# Minibinder variants against a Bradyrhizobium acyl-CoA thioesterase

The target is an acyl-CoA thioesterase from an unclassified Bradyrhizobium.

Target sequence: MQSGSSSNPISSRFRIPFRDVDMHGHVHNGAYLSYIETAINDFLRHSGLEGHFVPGAEGRSYHVKKTELTYESPLGFDEAVVARVRVGRIGNSSLTFEGSIERESDNAVSVLGTVIWVCVDTKTRTATSIPSSTRQAISAALNMNS

Starting binder: MKVDPKKFDEIMERARKNPEYLKKLKEFAEEGDIVNLAAVLSKILEGGDDDYDFSIEELKELVEMLKKALQ

A model of the two together, with the target as the first chain:
């Protein structure tokens, strides 16, 4: 029986470092984006997708178009956290990651994040279609997680 | 229901005007290839400057709806 958590797989696990904590004992807002971005890279690595997103691969680069973070509860120094990331949305030129930063001890959600990447042709520097090879790789990754 | 029925009707209306799009929709829906399905759907709905995207959940539902509509 698979547990009914229905949560995305864990992309990263770490402890909150001292340098990210402000004088009130809470992680400052900007650090959470760094956590989400690291978790996206870990997700890509674990899913076999990393090579598709090396800048210049197939004449493409991916740029952040939008980030949105929702802060639900604060984290403090040395708390153990898990980050979970999935592909949440996809279009012709866009790829949206949805992620969470969660306290491991009680599974409380600290931050929910959305990061939208746009596929850009490196020569024209305009939005272009995500290559078919990359779409195939994403499909394979989604099937492995089903 | 994750997919807006009016959005689905618009997809079908536009796709029926282009046999190549209908063929691709049928192929990708039957294969369950949601990532390539999203690319075709985005082009069908683009209407110029808009860059449509879809949630993975919407795409899974669209697969089933397209299978019924195009069989």
């Amino acid at each position: 029986m698979q547990s009914g958590s229905s949560s995305n797989p864990i992309s990263s696990r770490f402890r909150i470092p001292f340098r990210d904590v402000d004088m009130h004992g809470h992680v400052h807002n900007g650090a959470y984006l760094s956590y989400i971005e690291t978790a996206i890279n870990d997700f890509l690595r674990h899913s076999g997708l990393e090579g598709h997103f090396v800048p210049g691969a197939e004449g493409r680069s991916y740029h952040v178009k939008k980030t949105e973070l929702t802060y639900e509860s604060p984290l403090g120094f040395d708390e153990a956290v898990v980050a979970r990331v999935r592909v949440g949305r996809i279009g012709n030129s866009s790829l949206t990651f949805e992620g969470s930063i969660e306290r491991e001890s009680d599974n409380a959600v600290s931050v929910l994040g959305t990061v939208i990447w746009v596929c850009v042709d490196t020569k024209t520097r305009t939005a272009t279609s995500i290559p078919s090879s990359t779409r195939q790789a994403i499909s394979a990754a989604l099937n492995m997680n089903s | 229901m994750k997919v807006d029925p009016k959005k689905f009707d618009e997809i079908m209306e536009r796709a029926r005007k282009n046999p190549e799009y209908l063929k691709k929709l049928k192929e990708f829906a039957e294969e369950g290839d949601i990532v390539n399905l999203a690319a075709v759907l985005s082009k069908i709905l683009e209407g110029g400057d808009d860059d449509y995207d879809f949630s993975i959940e919407e795409l899974k539902e669209l697969v089933e709806m397209l299978k019924k509509a195009l069989q």

Every structure and binding effect described here is computed rather than measured.

## Variant 1

The binder takes Asp33 to Ser, Ala38 to Asp, Ser55 to Thr and Ile56 to Leu. On the target, Asp33 hydrogen-bonds to Ser139, Ala38 rests on Ile90, Ser55 on Arg89, and Ile56 on Val87 and Gly88. Compared with the starting design, this set is predicted to reduce affinity sharply. No reliable complex emerges. A carboxylate against hydrophobic Ile90 is one suspect, but the mutations cannot be separated.

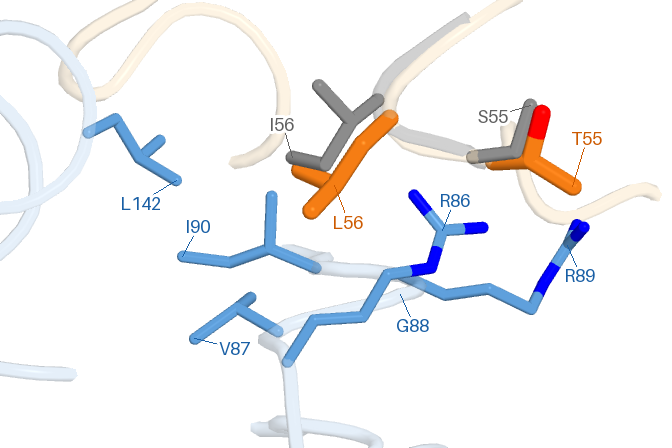
Ile56 to Leu and Ser55 to Thr, overlaid on the earlier pose near target Val87 to Ile90, with old side chains gray, new ones orange and target residues blue. Dashes in these pictures mark polar contacts in a single prediction; a bond that most other predictions lack is treated as absent in the text.

## Variant 2

Two changes are made to the binder: Asp51 to Gln and Ile56 to Tyr. Asp51 hydrogen-bonds to target Ser93, while Ile56 pairs its backbone with target Gly88. The predicted outcome is a steep decline in binding, with no dependable placement. Tyrosine may be too large to sit so close to the target's strand.

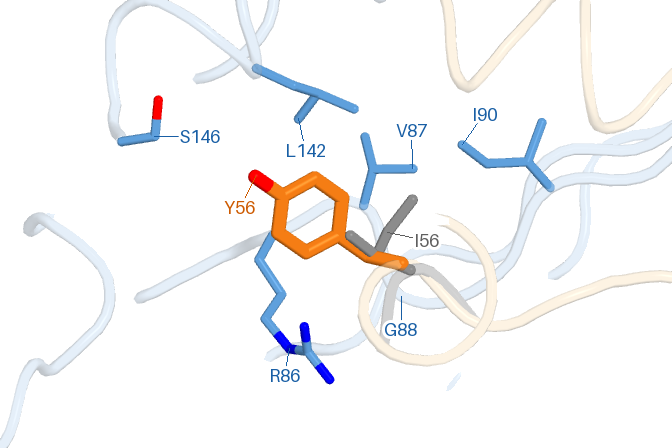
Ile56 to Tyr beside target Val87, Gly88, Ile90 and Leu142.

## Variant 3

Next come Ile34 to Leu and Phe54 to Leu. Ile34 grazes target Leu142, and Phe54 makes a backbone hydrogen bond with target Ile90. It seems from the prediction that this variant binds far less strongly than the running best. Its position is uncertain. Leucine can make the same backbone bond, so perhaps the Phe54 ring supports the binder's own short strand.

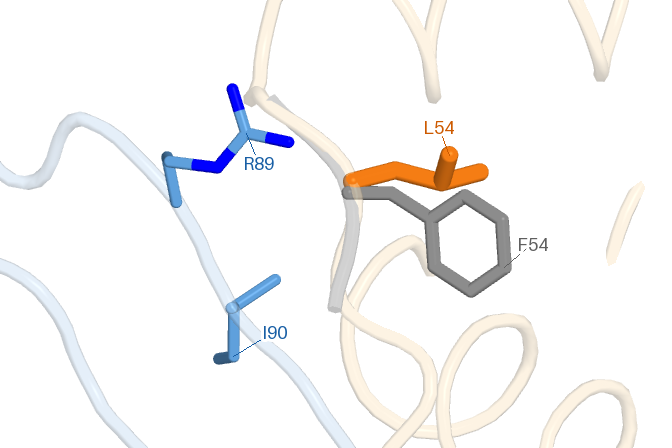
Phe54 to Leu near target Arg89 and Ile90.

## Variant 4

The mutations are Glu31 to Ala and Glu46 to Gln, at helical positions with no persistent target contact. Here the prediction is that the variant binds better, and it becomes the running best. Neither new residue engages the target, but binder Ser42 now meets target Gly91, and binder Asp51 meets target Asn92. Shedding negative charge might help this acidic binder settle, though the contacts do not establish a cause.

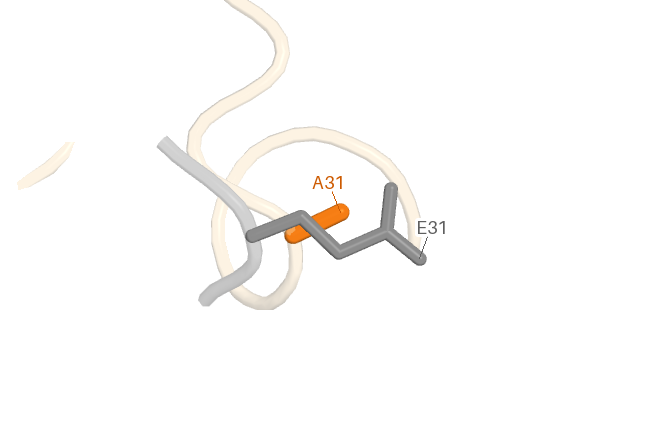
Glu31 to Ala, with no target residue close enough to draw.

## Variant 5

This variant combines Val35 to Glu, Phe54 to Tyr, Glu57 to Lys and Leu59 to Asn. On the target, Val35 lies against Arg135, Ile138 and Ser139, Phe54 pairs with Ile90, Glu57 forms a salt bridge with Arg86, and Leu59 brushes Ile90. The computed result is a large regression from the running best, without a credible complex. Plausibly, Glu35 crowds the target's helix and Lys57 repels its Arg86.

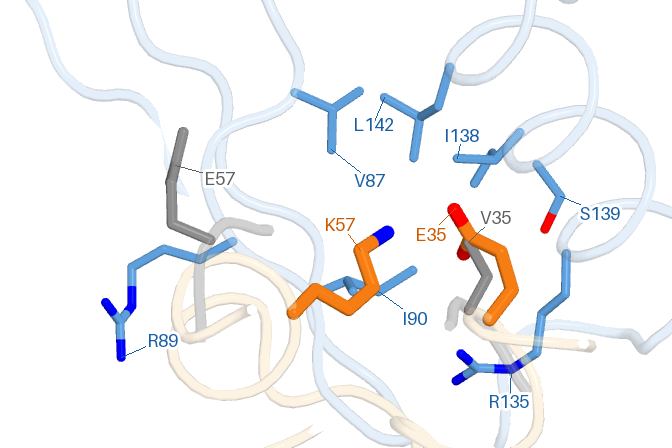
Val35 to Glu and Glu57 to Lys, overlaid on the earlier pose near target Arg89, Arg135, Ile138 and Ser139.

## Variant 6

Here we have Asp53 to Trp and Ile56 to Thr. Asp53 holds target Arg89 by a salt bridge and a backbone hydrogen bond, and Ile56 covers target Val87 and Gly88. By the model's reckoning, this is a much weaker binder than the running best. Trp53 merely leans on Arg89. Thr56 keeps the backbone pairing but trades nonpolar contact for a hydrogen bond to the Val87 backbone. Binder residues 32 to 34 gain hydrogen bonds while 42 and 43 release target Asn92, suggesting a shift that cannot repay the lost charge pairing and packing.

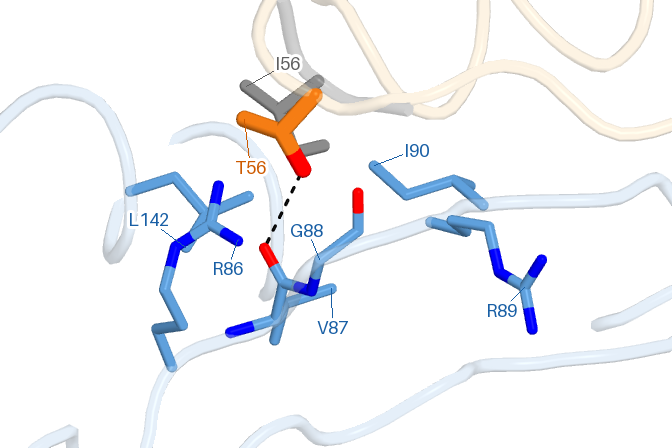
Ile56 to Thr beside target Val87, Gly88, Ile90 and Leu142.

## Variant 7

The mutations are Ala39 to Phe, where the alanine touches target Arg135, and Ile56 to Phe, over target Val87 and Gly88. Compared with the running best, they are predicted to reduce affinity greatly. The binder has no well-defined position. Either ring could be too bulky, and the result echoes tyrosine at 56.

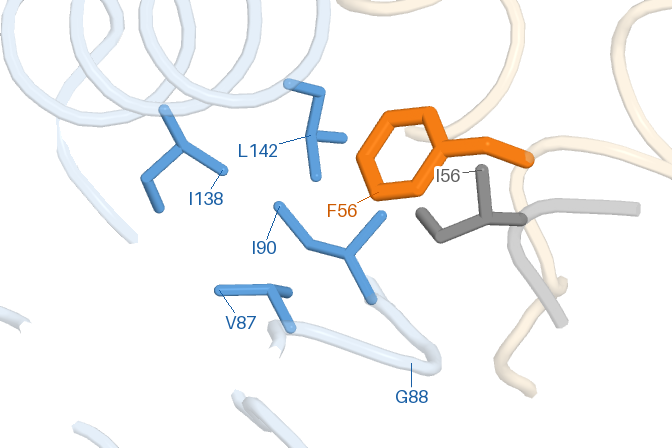
Ile56 to Phe among target Val87, Gly88, Ile90, Ile138 and Leu142.

## Variant 8

The binder receives Ala38 to Met and Phe54 to His. Both original residues meet target Ile90, the first by packing and the second through its backbone. The modelled outcome is a severe decline in binding, and the docking is unreliable. Methionine may overfill the space beside Ile90, or histidine may replace the hydrophobic ring poorly.

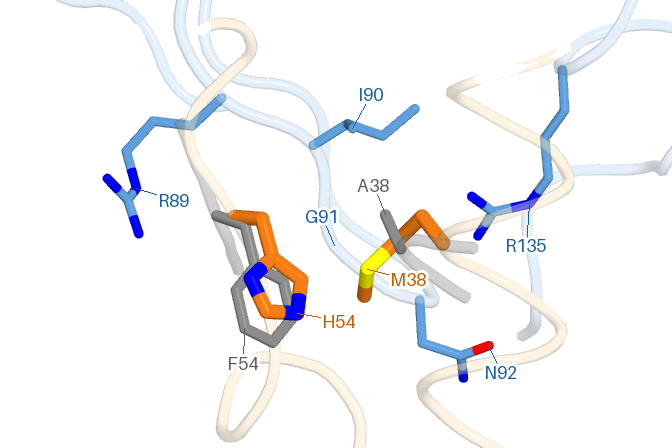
Phe54 to His and Ala38 to Met near target Ile90, Gly91 and Arg135.

## Variant 9

Now come Gly32 to Gln and Val35 to Gly. Gly32 has no lasting target contact, whereas Val35 sits against target Arg135, Ile138 and Ser139, with a backbone hydrogen bond to Arg135. In the model, this variant seems to bind more strongly than the running best, and it takes over.

Gly35 makes backbone hydrogen bonds to target Arg135 and Ser139, and Gln32 makes one to target Asn143. Binder Asp33 and Ile34 also bond to Ser139, although some packing around target Gly91 and Asn92 goes. Removing the valine probably lets the start of this binder helix approach the target's helix more closely.

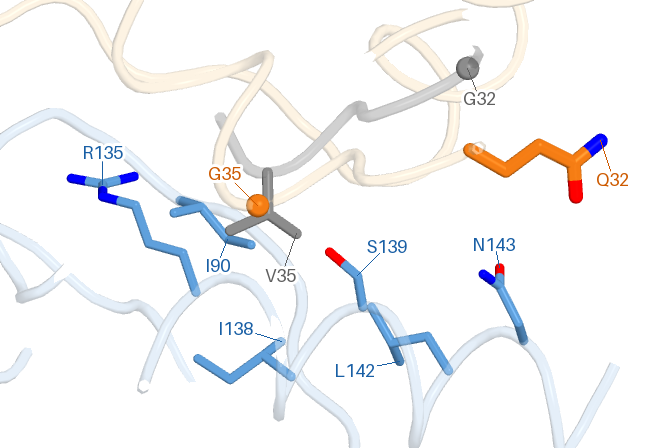
Val35 to Gly and Gly32 to Gln along target Arg135, Ser139 and Asn143.

## Variant 10

This one carries Asp33 to Ser, Asp53 to Glu, Ile56 to Asp and Glu58 to Gln. On the target, Asp33 contacts Gln136 and Ser139, Asp53 and Glu58 form salt bridges with Arg89, and Ile56 now reaches Val87, Gly88, Ile90 and Leu142. The upshot is much worse predicted binding, with no trustworthy arrangement. Burying aspartate in that hydrophobic patch is a likely cost, as is neutralizing Glu58.

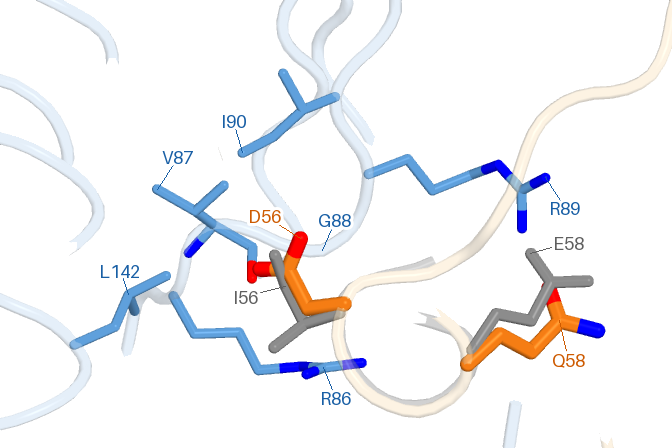
Ile56 to Asp and Glu58 to Gln, overlaid on the earlier pose near target Val87, Arg89, Ile90 and Leu142.

## Variant 11

The pair is Asp33 to Thr and Ile34 to Phe. Both original residues hydrogen-bond to target Ser139, and Ile34 also touches target Leu142. Against the target, the prediction is a major regression from the running best. Phe34 keeps its backbone bond and Leu142 contact, but Thr33 only skims Ser139, and binder Asn36 loses target Ser132. The polar network at the helix start appears to loosen.

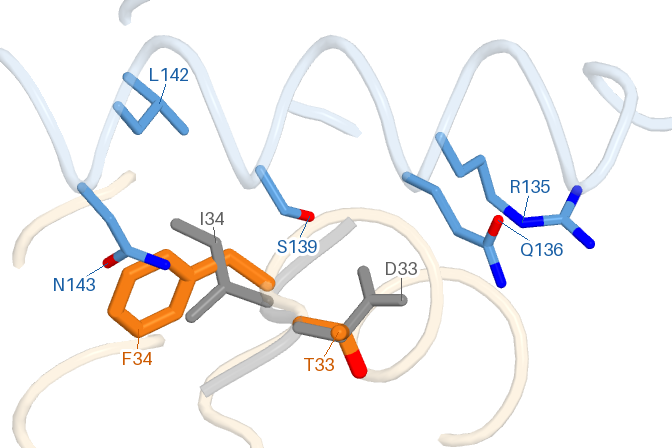
Ile34 to Phe and Asp33 to Thr near target Gln136, Ser139 and Leu142.

## Variant 12

The mutations are Asp51 to Tyr and Ser55 to Asp. Asp51 is now only lightly in contact with target Ser93, and Ser55 rests against target Arg89. The model rates this a weaker binder than the running best. Tyr51 grazes target Lys65, Asp55 makes only glancing contact with target Gly88 and Arg89, and binder Glu57 and Glu58 lose their salt bridges. Another acid may disturb the existing charge pairs rather than add to them.

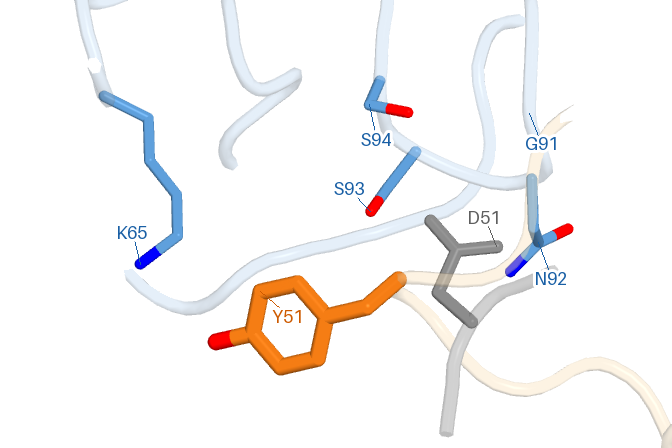
Asp51 to Tyr near target Lys65, Asn92 and Ser93.

## Variant 13

Next are Gly35 to Ser and Asp53 to Glu. The Gly35 backbone bonds to target Arg135 and Ser139, and Asp53 pairs with target Arg89. Relative to the running best, these are predicted to reduce affinity substantially. Locally, contacts grow: Ser35 adds a hydrogen bond to Arg135 and touches target Ile138, while Glu53 keeps the salt bridge and reaches target Ser94 and Thr96. But binder Asn36 leaves target Ser132, and Asp33 leaves target Gln136. Even a small side chain at 35 may wedge the helices apart.

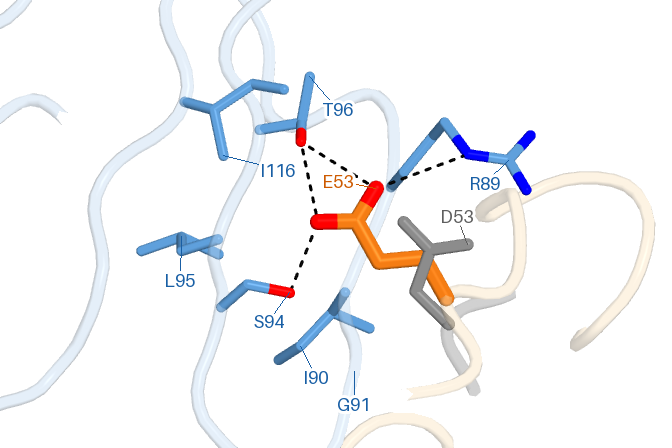
Asp53 to Glu beside target Arg89, Ser94 and Thr96.

## Variant 14

Asp53 to Glu now comes with Ala38 to Val. Ala38 sits on target Ile90, and Asp53 bridges to target Arg89. The computed outcome for binding is a decline. Val38 additionally touches target Gly91, and Glu53 keeps its bridge and bonds to target Ser94, yet binder Ser55 and Glu58 lose Arg89. The longer acid may draw that arginine from its other partners, though these losses are absent in variant 13, so valine may contribute.

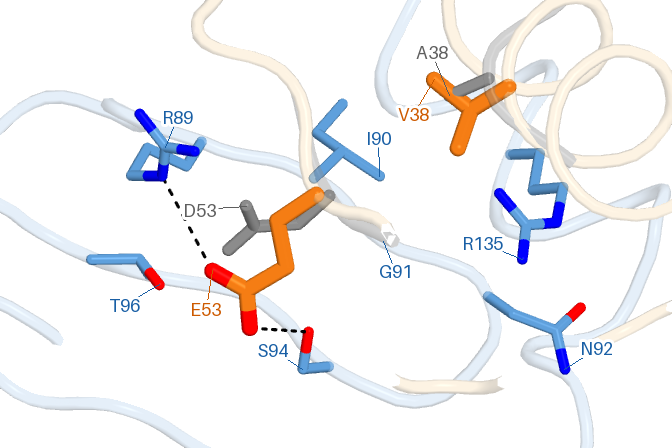
Asp53 to Glu and Ala38 to Val near target Arg89, Ile90, Gly91 and Ser94.

## Variant 15

The binder takes Ile34 to Leu, Ala39 to Gly, Leu41 to Ala and Ile56 to Val. On the target, Ile34 meets Ser139 and Leu142, Ala39 meets Arg135, and Ile56 covers Val87, Gly88, Ile90 and Leu142; Leu41 has no stable contact. This variant appears, in the prediction, to bind more strongly than the running best and replaces it.

Leu34 keeps the Ser139 backbone bond and Leu142 contact, Gly39 just brushes Arg135, Ala41 stays clear, and Val56 gives up only Ile90. The contacts do not explain the gain, though smaller side chains may ease the fit. Leu34 is tolerated here, which points toward Phe54 to Leu as the problem in variant 3.

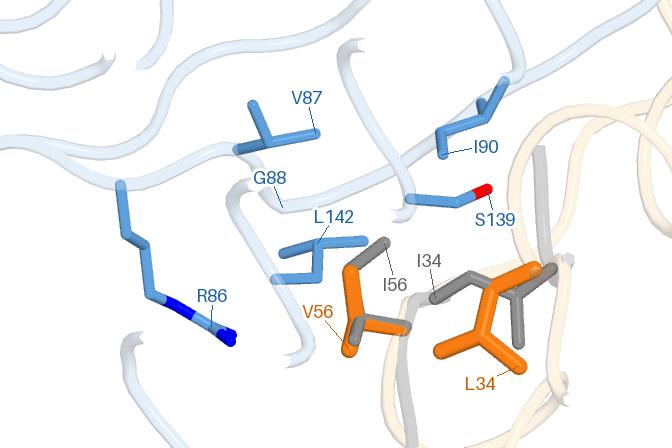
Ile56 to Val and Ile34 to Leu near target Val87, Gly88, Ser139 and Leu142.

## Variant 16

The mutations Glu57 to Asp and Glu58 to Leu alter the salt-bridge partners of target Arg86 and Arg89, respectively. What we get is worse predicted binding. Asp57 hardly reaches Arg86, and Leu58 has no consistent target contact. Binder Asp33 gains some packing with target Ser139, but the bridges apparently need glutamate's length and charge.

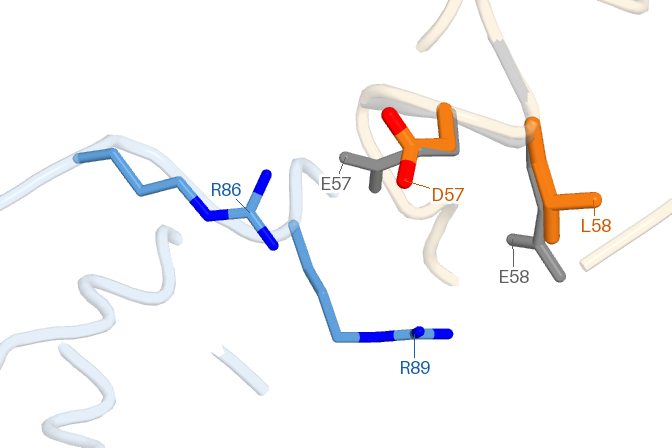
Glu57 to Asp and Glu58 to Leu near target Arg86 and Arg89.

## Variant 17

Gln32 to Gly and Val56 to Ile restore starting residues. The Gln32 backbone bonds to target Asn143, and Val56 lies on target Val87, Gly88 and Leu142. The modelled result is essentially no change from the running best, which stays. Gly32 loses Asn143, Ile56 regains target Ile90, and binder Gln46 bonds to target Asn92. Unless the effects cancel, the gains in variants 9 and 15 owe more to Gly35 and to positions 34, 39 or 41.

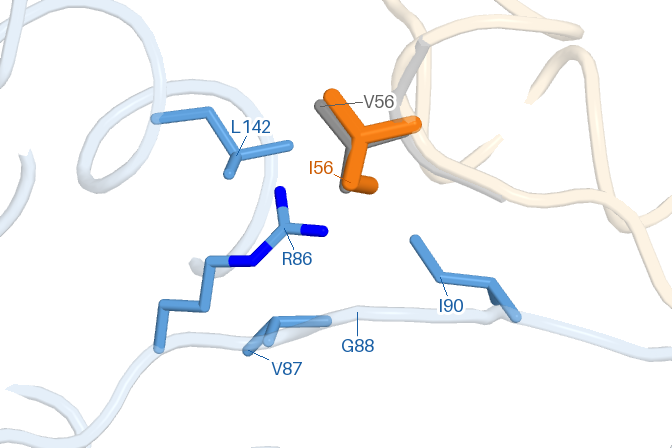
Val56 to Ile beside target Val87, Gly88, Ile90 and Leu142.

## Variant 18

This variant combines Asp33 to Ala, Asp53 to Ser, Ser55 to Ala and Glu58 to Gln. Asp33 hydrogen-bonds to target Ser139, and the others all contact target Arg89. By the model's estimate, it is a far weaker binder than the running best, and cannot be placed reliably. Stripping Arg89 of its acidic partners while removing the Ser139 bond probably weakens both sides of the interface.

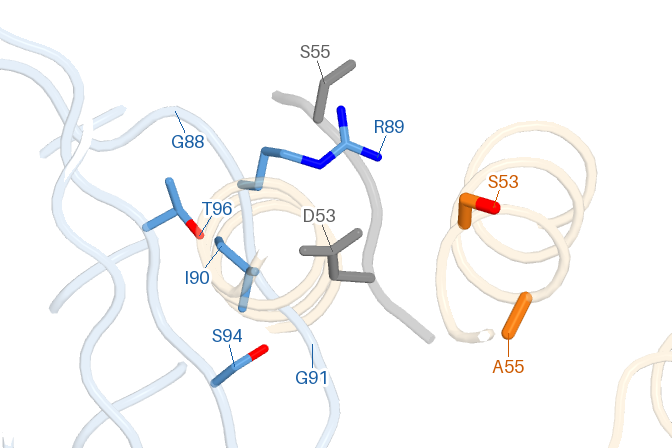
Asp53 to Ser and Ser55 to Ala, overlaid on the earlier pose near target Gly88, Arg89 and Ile90.

## What this target wants from a binder

The overall best is variant 15, which has a confidently modelled interface and is predicted to bind far better than the start. It carries Glu31 to Ala, Gly32 to Gln, Ile34 to Leu, Val35 to Gly, Ala39 to Gly, Leu41 to Ala, Glu46 to Gln and Ile56 to Val.

Final binder: MKVDPKKFDEIMERARKNPEYLKKLKEFAEAQDLGNLAGVASKILQGGDDDYDFSVEELKELVEMLKKALQ

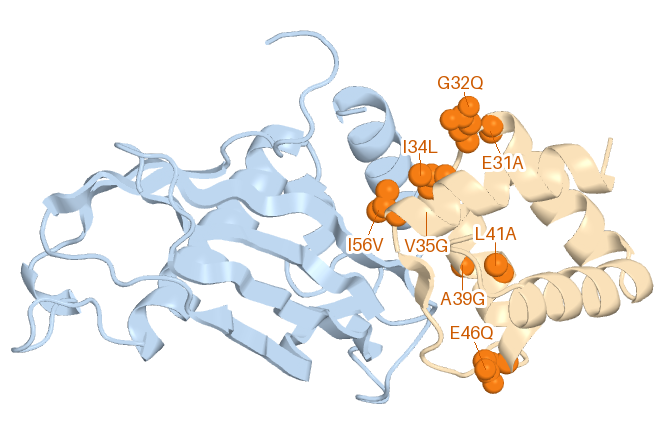
The whole final complex, with the target pale blue, the binder pale orange and side chains that differ from the start as orange spheres.

Along the target's strand, the predictions favor backbone pairing from binder Phe54 to Ile90 and from position 56 to Gly88. Position 56 suits a beta-branched hydrophobe, valine or isoleucine. Acids complete this side, with binder Asp53 and Glu58 on target Arg89, Glu57 on target Arg86, and a small Ser55 between them.

Against the target's helix, they favor a close approach: glycine at binder 35, Asp33 bonding to target Ser139, Asn36 bonding to target Ser132, and leucine or isoleucine at 34 against target Leu142. Small residues suit binder 38 and 39, while 32 accepts glutamine or glycine.

The predictions argue against aromatic or polar residues at 56, replacing Phe54, adding bulk at 35, 38 or 39, and changing the length or charge of the arginine-binding acids. Since every variant combines mutations, these preferences are inferences, and extra local contacts count for little when established ones are lost elsewhere.